# Editing an antibody against a Marininema copper chaperone

The target is a copper chaperone from Marininema, possibly just one domain of it: MAITVLNVKGMSCDHCKASITGALEKISGVDKVTVDIDAGIAIVEHQETISDINILKEAIEEQGYDVEEG

The starting antibody Fv, with its heavy chain (HC) and light chain (LC) each numbered sequentially: VH: QVQLVQSGAEVKETGESLNISCKVSGNSSTDQWISWVRQMPGNGLEWMGRIDTGDGVTNYRPSFQGHVTISADKSTSTAYLQWRSLKASDTAMYYCARTPNNISQKVFEVRALDIWGQGTMVTVSS VL: EIVMTQSPLTLPVTPGAPASISCRSSQSLVGRFGLNGLDWYLQKPGQSPQLLIYLATVRASGVPDRFSGSGSGTDFTLKISRVEAEDVGVYYCMQSYRGYDFGQGTRLEIK

Predicted starting complex, target first:
């Protein structure tokens, strides 16, 4: 598997967590999502067929959150 | 989908050389960080070192530096653990294990060992 | 090297009872984003180790939710809320913050 950590800005509540989790889990090849609101991160376990980070970033951005590049 | 397949069990005598292998199957185009882990009979796990199968860069636990050689073949996505001269104390189970691939390396790299090979038993008699 | 100390070294448990395993590091394992480079593995009898928990608290995919990890800095705990027969084996903590160092292992046994 692959494990990718994304820095997500603007998360402040459980509603944000559920929205981001739901959007990422809909992506074919995503196995598990863990969101840590206080750390401002999303941890994505996914198949290695997902090789373009923009697939993950765009799903989060569609929910209204910015993804910071490292 | 990705698997680590190790070479078969070995029965050797002290002073012989040995090369055991760990092949990454299911994704031959991706560079991998492969670790070797020793488990002596009745004992716990002990990290020996690792290699990037892409560029050949190695890191060793100091106690293993100079005792074993870790190498890789990029074209076959295979890592190797090598002894020039085996000792009876080299009798152990040897695992290879992999760090997860990460498509956002600039943010954070998870270094857990997520995929393990089946193990290679090495028995060295004097 | 970071010294990893587990306790207990042997843990007999009645089926259905909770279990708790402690892991202590000689140095803080806190890294970027406040994430701890501490992972937990289970080696079932006759099998290769398998990843259970990474970053101290994150369950790997496919790991039952009766397993949980907690702690930060130098003190970490793995808990099993209700032990099942399939949980028998040796549990290892491992620091992955700077290099790799395993704890001694905790053998979980059914009594």
């Amino acid at each position: 598997m692959a494990i990718t950590v994304l820095n997500v800005k603007g998360m402040s509540c459980d509603h944000c967590k559920a929205s981001i989790t739901g959007a990422l889990e809909k992506i074919s090849g995503v196995d598990k999502v863990t969101v840590d609101i206080d750390a401002g991160i999303a941890i994505v376990e996914h198949q290695e067929t997902i090789s373009d980070i923009n697939i993950l970033k765009e799903a989060i951005e569609e929910q209204g959150y910015d993804v910071e590049e490292g | 989908q990705v698997q680590l397949v190790q070479s078969g069990a070995e029965v050797k005598e002290t002073g012989e050389s040995l090369n055991i292998s760990c092949k990454v199957s299911g994704n031959s185009s991706t560079d991998q960080w492969i670790s070797w882990v020793r488990q002596m009979p009745g004992n716990g796990l002990e990290w020996m070192g690792r290699i990037d199968t892409g560029d050949g860069v190695t890191n060793y636990r100091p106690s293993f530096q100079g005792h074993v050689t870790i190498s890789a073949d990029k074209s076959t996505s295979t890592a190797y653990l090598q002894w020039r001269s085996l000792k009876a104390s080299d009798t152990a189970m040897y695992y290879c294990a992999r760090t997860p691939n990460n498509i956002s390396q600039k943010v954070f790299e998870v270094r857990a060992l997520d995929i393990w090979g089946q193990g290679t038993m090495v028995t060295v008699s004097s | 090297e970071i010294v990893m100390t587990q306790s207990p070294l042997t843990l007999p448990v009645t089926p259905g009872a909770p279990a708790s395993i402690s892991c202590r590091s000689s140095q803080s394992l806190v890294g970027r984003f406040g994430l701890n480079g501490l992972d937990w593995y289970l080696q079932k009898p006759g099998q290769s180790p398998q990843l259970l928990i990474y970053l101290a608290t994150v369950r790997a995919s496919g790991v039952p939710d009766r397993f949980s990890g907690s702690g930060s800095g130098t003190d970490f705990t793995l808990k099993i809320s209700r032990v099942e027969a399939e949980d028998v084996g040796v549990y290892y903590c491992m620091q992955s913050y700077r290099g790799y160092d395993f704890g001694q292992g905790t053998r979980l046994e059914i009594k």

Every structure and outcome here comes from computational prediction rather than measurement.

Round 1. With HC Val107Leu and LC Tyr54Trp, the modelled interface deteriorates. Originally, HC Val107 rests against target Val5, while framework residue LC Tyr54 lies against target Ile3, Ile43 and Glu45 and hydrogen-bonds to that glutamate. The variant cannot be placed reliably, so its contacts are unknown. Both replacements are bulkier and tryptophan lacks the hydroxyl, but either swap could be responsible.

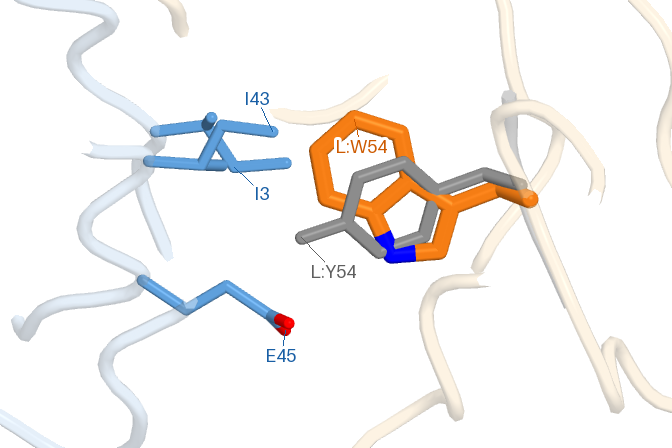
LC Tyr54Trp beside target Ile3, Ile43 and Glu45, with the old side chain in gray, the new one in orange and target residues in blue. These views use one predicted model apiece and draw its polar contacts as dashes; the text follows the consensus of the predictions, so the two can differ.

Round 2. Pairing HC Val107Pro with LC Val58Ile is predicted to destabilize the complex. The two valines touch target Val5 and Thr34, respectively, and no dependable binding geometry emerges without them. Proline could constrain CDR-H3 and isoleucine could crowd CDR-L2, though neither idea is tested separately.

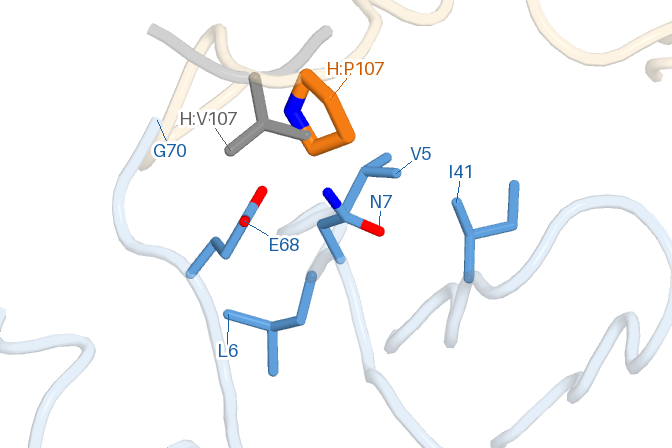
HC Val107Pro with target Val5, Leu6, Asn7 and nearby residues.

Round 3. The same positions become HC Val107Gly and LC Val58His, and the modelled interface deteriorates. The placement is again too uncertain to read. Glycine removes the side chain that meets target Val5, and histidine puts a polar ring by target Thr34, so the pair gives up two small hydrophobic surfaces at once. The starting sequence remains the best design so far.

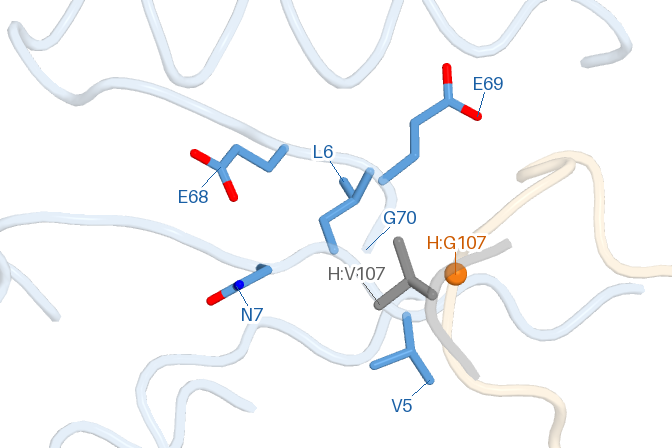
HC Val107Gly with target Val5, Leu6, Asn7 and Glu68 through Gly70.

Round 4. HC Asp114Tyr is predicted to stabilize the complex by a large margin. The aspartate, in CDR-H3, touches only target Met1. Tyrosine keeps that contact, reaches target Ile3 and Glu45, and hydrogen-bonds to Glu45. Elsewhere, HC Asn101 gains a backbone hydrogen bond with target Met1, and HC Val107 reaches target Asn7. A ring with a polar tip plausibly suits this partly greasy, partly acidic patch better than a short, negative side chain. The swap is carried forward.

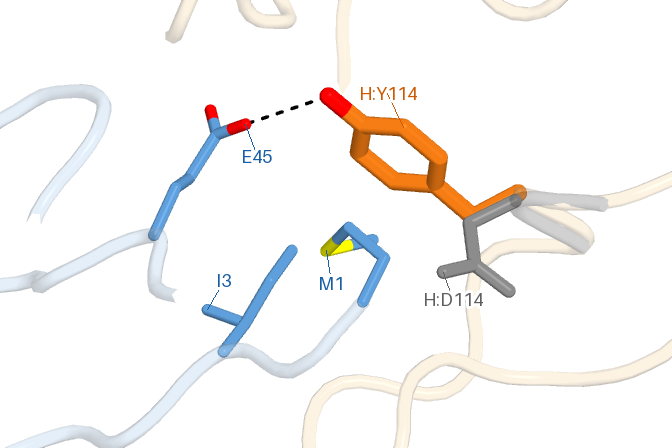
HC Asp114Tyr beside target Met1, Ile3 and Glu45.

Round 5. When HC Ile103Leu and HC Phe108Tyr go in together, the modelled interface improves. Leucine preserves isoleucine's backbone hydrogen bond to target Thr4 and its contacts with target His46, Ile50, Ser51 and Ile53, while trading a contact with target Asp52 for packing against Thr4. HC Tyr108 sits against target Val5 just as phenylalanine does. Leucine's branching may fit the site better, but neither swap can claim the gain alone. Both join the best design so far.

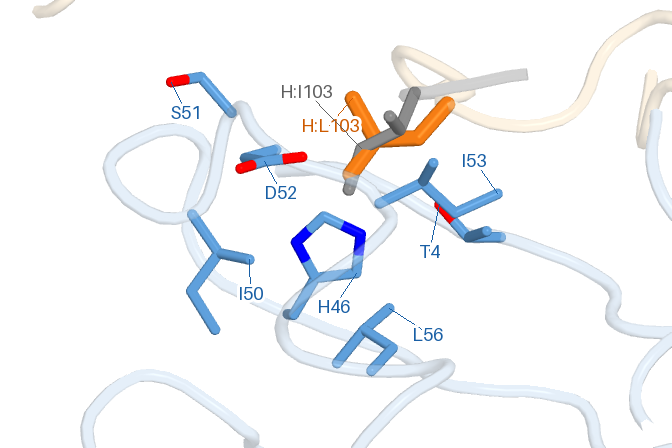
HC Ile103Leu among target Thr4, His46, Ile50, Ser51, Asp52 and Ile53.

Round 6. On its own, HC Val107Gly is predicted to destabilize the complex. Valine covers target Val5 and Asn7, whereas glycine only grazes Val5. LC Phe33 also loses contact with target Ile41, and a new hydrogen bond from HC Asn101 to target Glu48 does not make up the difference. Valine probably supplies useful packing along this strand and may also steady the loop, so it stays.

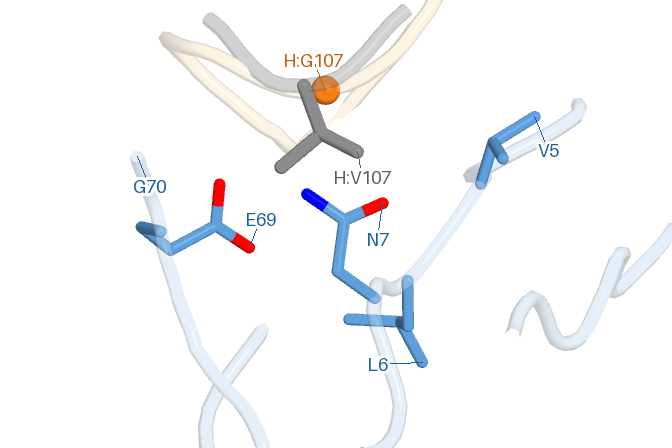
HC Val107Gly near target Val5, Leu6, Asn7, Glu69 and Gly70.

Round 7. Next come LC Arg59Tyr and LC Ala60His in CDR-L2, and the modelled interface deteriorates. Tyrosine keeps arginine's backbone hydrogen bond to target Lys32 and removes a positive charge from beside that lysine. Histidine hydrogen-bonds to target Glu45, which alanine hardly reaches. However, HC Tyr114 loses its contacts with target Ile3 and Glu45, including its hydrogen bond. Histidine may be competing for the glutamate, although the cost cannot be pinned on one swap.

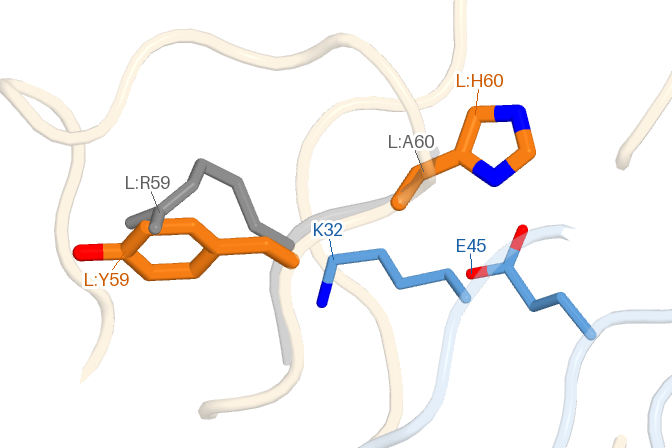
LC Arg59Tyr and LC Ala60His beside target Lys32 and Glu45.

Round 8. The combination of HC Arg98Glu and HC Tyr114Lys is predicted to destabilize the complex. Arginine forms a salt bridge with target Glu48 and a hydrogen bond to the backbone of target Met1; glutamate holds no lasting contact. Lysine makes a salt bridge with target Glu45 but gives up tyrosine's packing against Met1, Ile3 and Glu45. One new charge pair apparently cannot repay those losses, and an acid near target Glu48 may add repulsion.

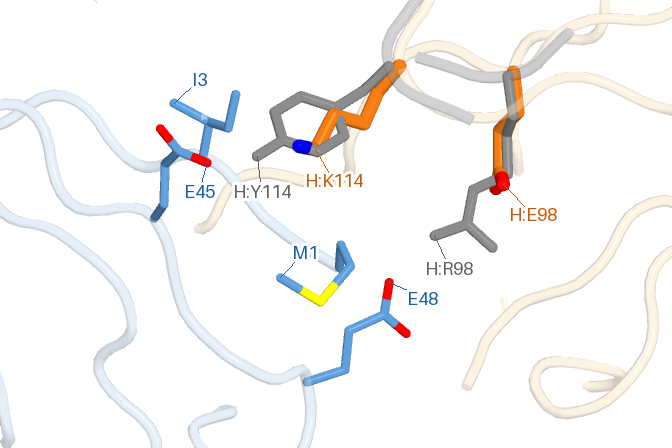
HC Arg98Glu and HC Tyr114Lys with target Met1, Ile3, Glu45 and Glu48.

Round 9. HC Ala112Leu leaves the modelled interface about as good as before. Alanine has no consistent contact, while leucine reaches target Ile3. At the same time, HC Tyr114 loses its Ile3 contact and its hydrogen bond to target Glu45, and HC Asn101 loses its backbone bond with target Met1. The added packing seems to replace existing interactions, and the swap is not kept.

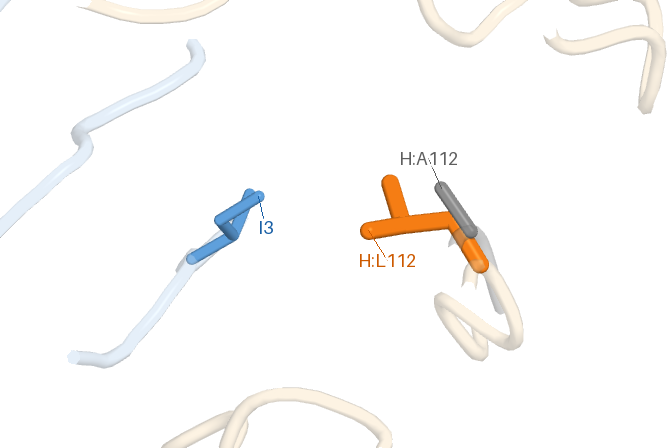
HC Ala112Leu beside target Ile3.

Round 10. In CDR-H1, HC Thr30Arg makes little difference to the predicted stability of the complex. Threonine just brushes target Glu48. Arginine could in principle pair with that acid, but it settles into no persistent contact. A complementary charge at the rim seems to offer little unless it engages, and threonine stays.

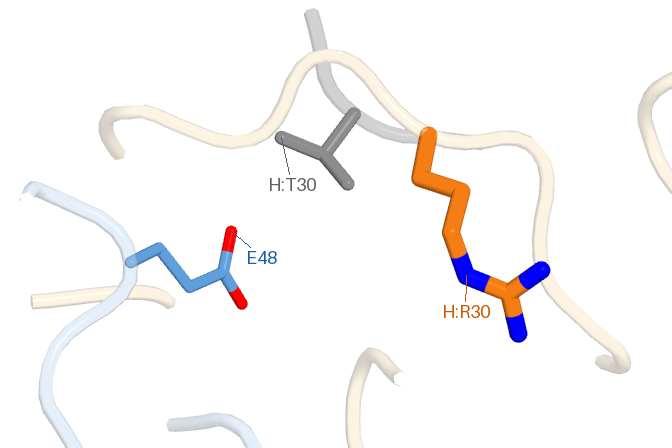
HC Thr30Arg near target Glu48.

Round 11. With HC Asn101Tyr and HC Tyr114Asn, the modelled interface deteriorates. The new HC Tyr101 retains asparagine's contacts with target Ala2 and Glu48 and its backbone hydrogen bond with target Ile3, but drops the one with Met1. HC Asn114 only skims target Met1 and Ile3 and loses Glu45 altogether. Removing the ring at HC 114 is a likely cost, though the two swaps are not separated.

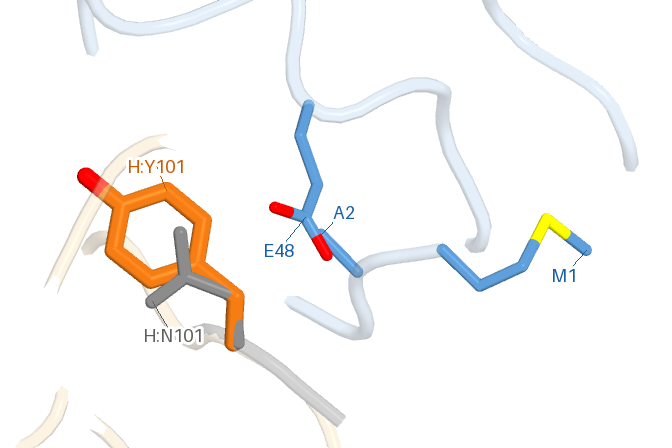
HC Asn101Tyr beside target Met1, Ala2 and Glu48.

Round 12. Together, LC Leu55Ser and LC Val58Lys are predicted to destabilize the complex severely. Leucine lightly touches target Ile43 and valine rests on target Thr34, but the variant has no trustworthy placement to compare. Losing two hydrophobic side chains may undermine CDR-L2, and the lysine could be repelled by target Lys32. As in rounds 2 and 3, LC Val58 changes only alongside another residue, so its own role is uncertain.

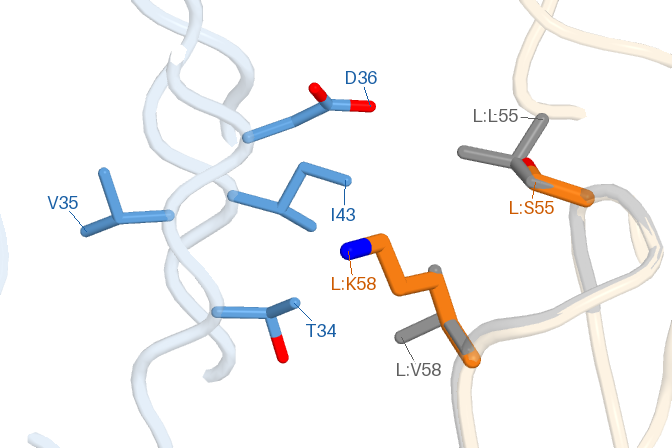
LC Leu55Ser and LC Val58Lys, laid onto the earlier design's pose, with target Thr34, Val35, Asp36 and Ile43.

Round 13. After LC Ala60Leu, the modelled interface improves. Like alanine, leucine makes only glancing contact with target Lys32 and Glu45. HC Tyr114 actually loses its contact with target Ile3 and its hydrogen bond to Glu45, and HC Asn101 loses its backbone bond with target Met1. The contacts do not explain the gain, but they suggest that these particular interactions are dispensable. Leucine enters the best design so far.

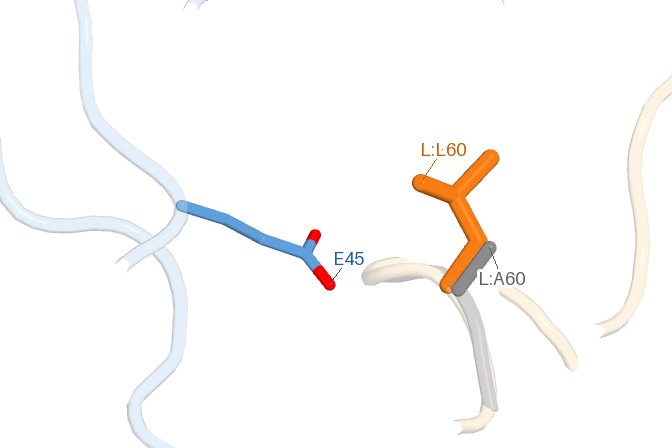
LC Ala60Leu near target Glu45.

Round 14. LC Leu60Phe is predicted to destabilize the complex. The ring lies against target Met1 and Glu45, making fuller contact than leucine does, and HC Asn101 regains its backbone bond with Met1. More contact therefore need not mean a better design. A rigid ring may be awkward at this edge, which would also fit the histidine in round 7. Leucine is retained.

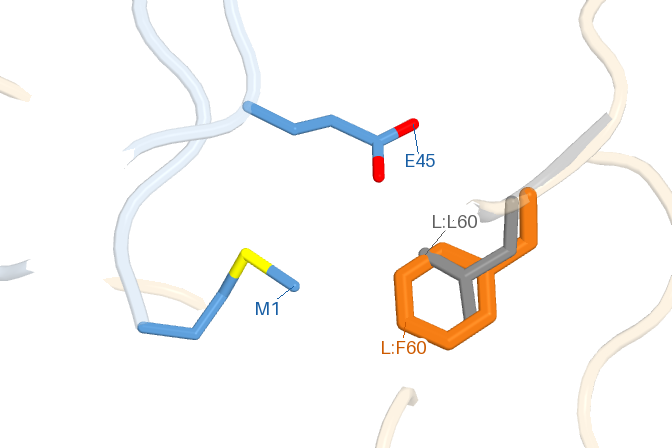
LC Leu60Phe beside target Met1 and Glu45.

Round 15. With HC Tyr114Phe, the modelled interface deteriorates. Tyrosine at this stage rests only on target Met1, while phenylalanine touches both Met1 and Ile3. HC Arg98 gains a hydrogen bond to the Met1 backbone, but HC Asn101 loses contact with target Ala2 and LC Tyr54 with target Ile3. Tyrosine's hydrogen bond to target Glu45 is already absent, so its loss cannot be the explanation. The ring may instead settle differently without its hydroxyl and disturb its neighbors.

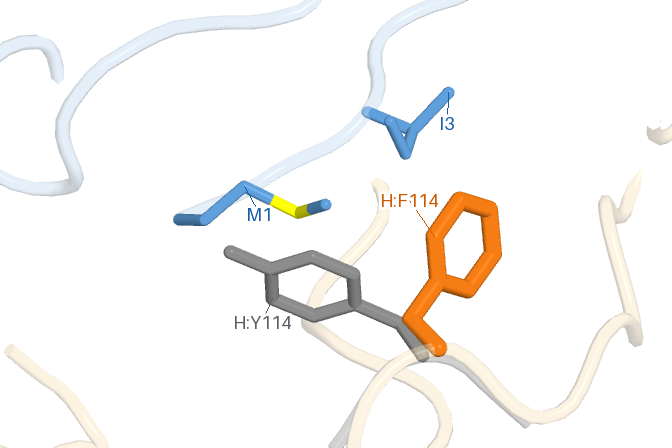
HC Tyr114Phe beside target Met1 and Ile3.

The best design overall comes from round 13 and carries HC Ile103Leu, HC Phe108Tyr, HC Asp114Tyr and LC Ala60Leu. Its interface is modelled with confidence, and it is predicted to bind far better than the starting antibody.

Its sequence is: VH: QVQLVQSGAEVKETGESLNISCKVSGNSSTDQWISWVRQMPGNGLEWMGRIDTGDGVTNYRPSFQGHVTISADKSTSTAYLQWRSLKASDTAMYYCARTPNNLSQKVYEVRALYIWGQGTMVTVSS VL: EIVMTQSPLTLPVTPGAPASISCRSSQSLVGRFGLNGLDWYLQKPGQSPQLLIYLATVRLSGVPDRFSGSGSGTDFTLKISRVEAEDVGVYYCMQSYRGYDFGQGTRLEIK

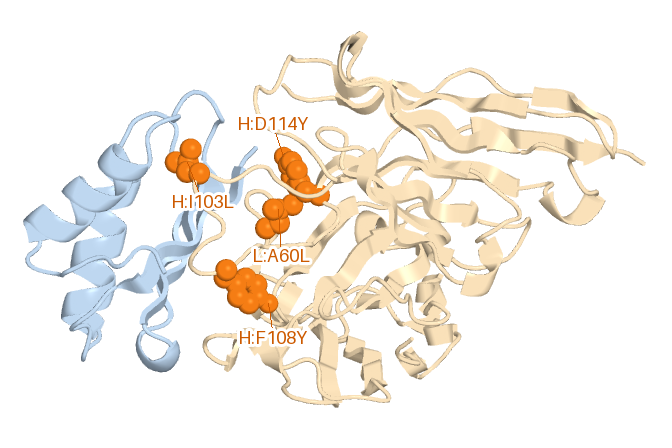
The whole final complex, with the target in pale blue, the binder in pale orange and side chains that differ from the start as orange spheres.

For this target, the predictions favor a CDR-H3 that follows the N-terminal stretch from Met1 to Asn7. HC Asn101 and Leu103 make backbone hydrogen bonds to target Ile3 and Thr4, while HC Pro100, Val107, Tyr108 and Val110 cover target Ile3 and Val5 with nonpolar surface. The clearest single preferences are tyrosine at HC 114, over aspartate or phenylalanine, and valine over glycine at HC 107. A branched hydrophobic side chain at HC 103 sits well by target Ile50 and Ile53, and HC Lys106 supplies a positive partner for target Glu69.

On the light chain, the favored model keeps aromatic rings at LC 33, against target Asn7 and Ile41, and at LC 54, where tyrosine covers target Ile3 and Ile43 and hydrogen-bonds to Glu45. LC Val58 meets target Thr34, and LC Arg59 and Ser61 make backbone hydrogen bonds with target Lys32 and Glu45. At LC 60, leucine is preferred to alanine or phenylalanine.

The predictions argue against an acid at HC 114, glycine at HC 107 and rings at LC 60. On the weaker evidence of paired swaps, they also discourage reversing the charge at HC 98 or making LC 55 and 58 polar. Extra bulk at HC 112 and extra charge at HC 30 bring no predicted benefit.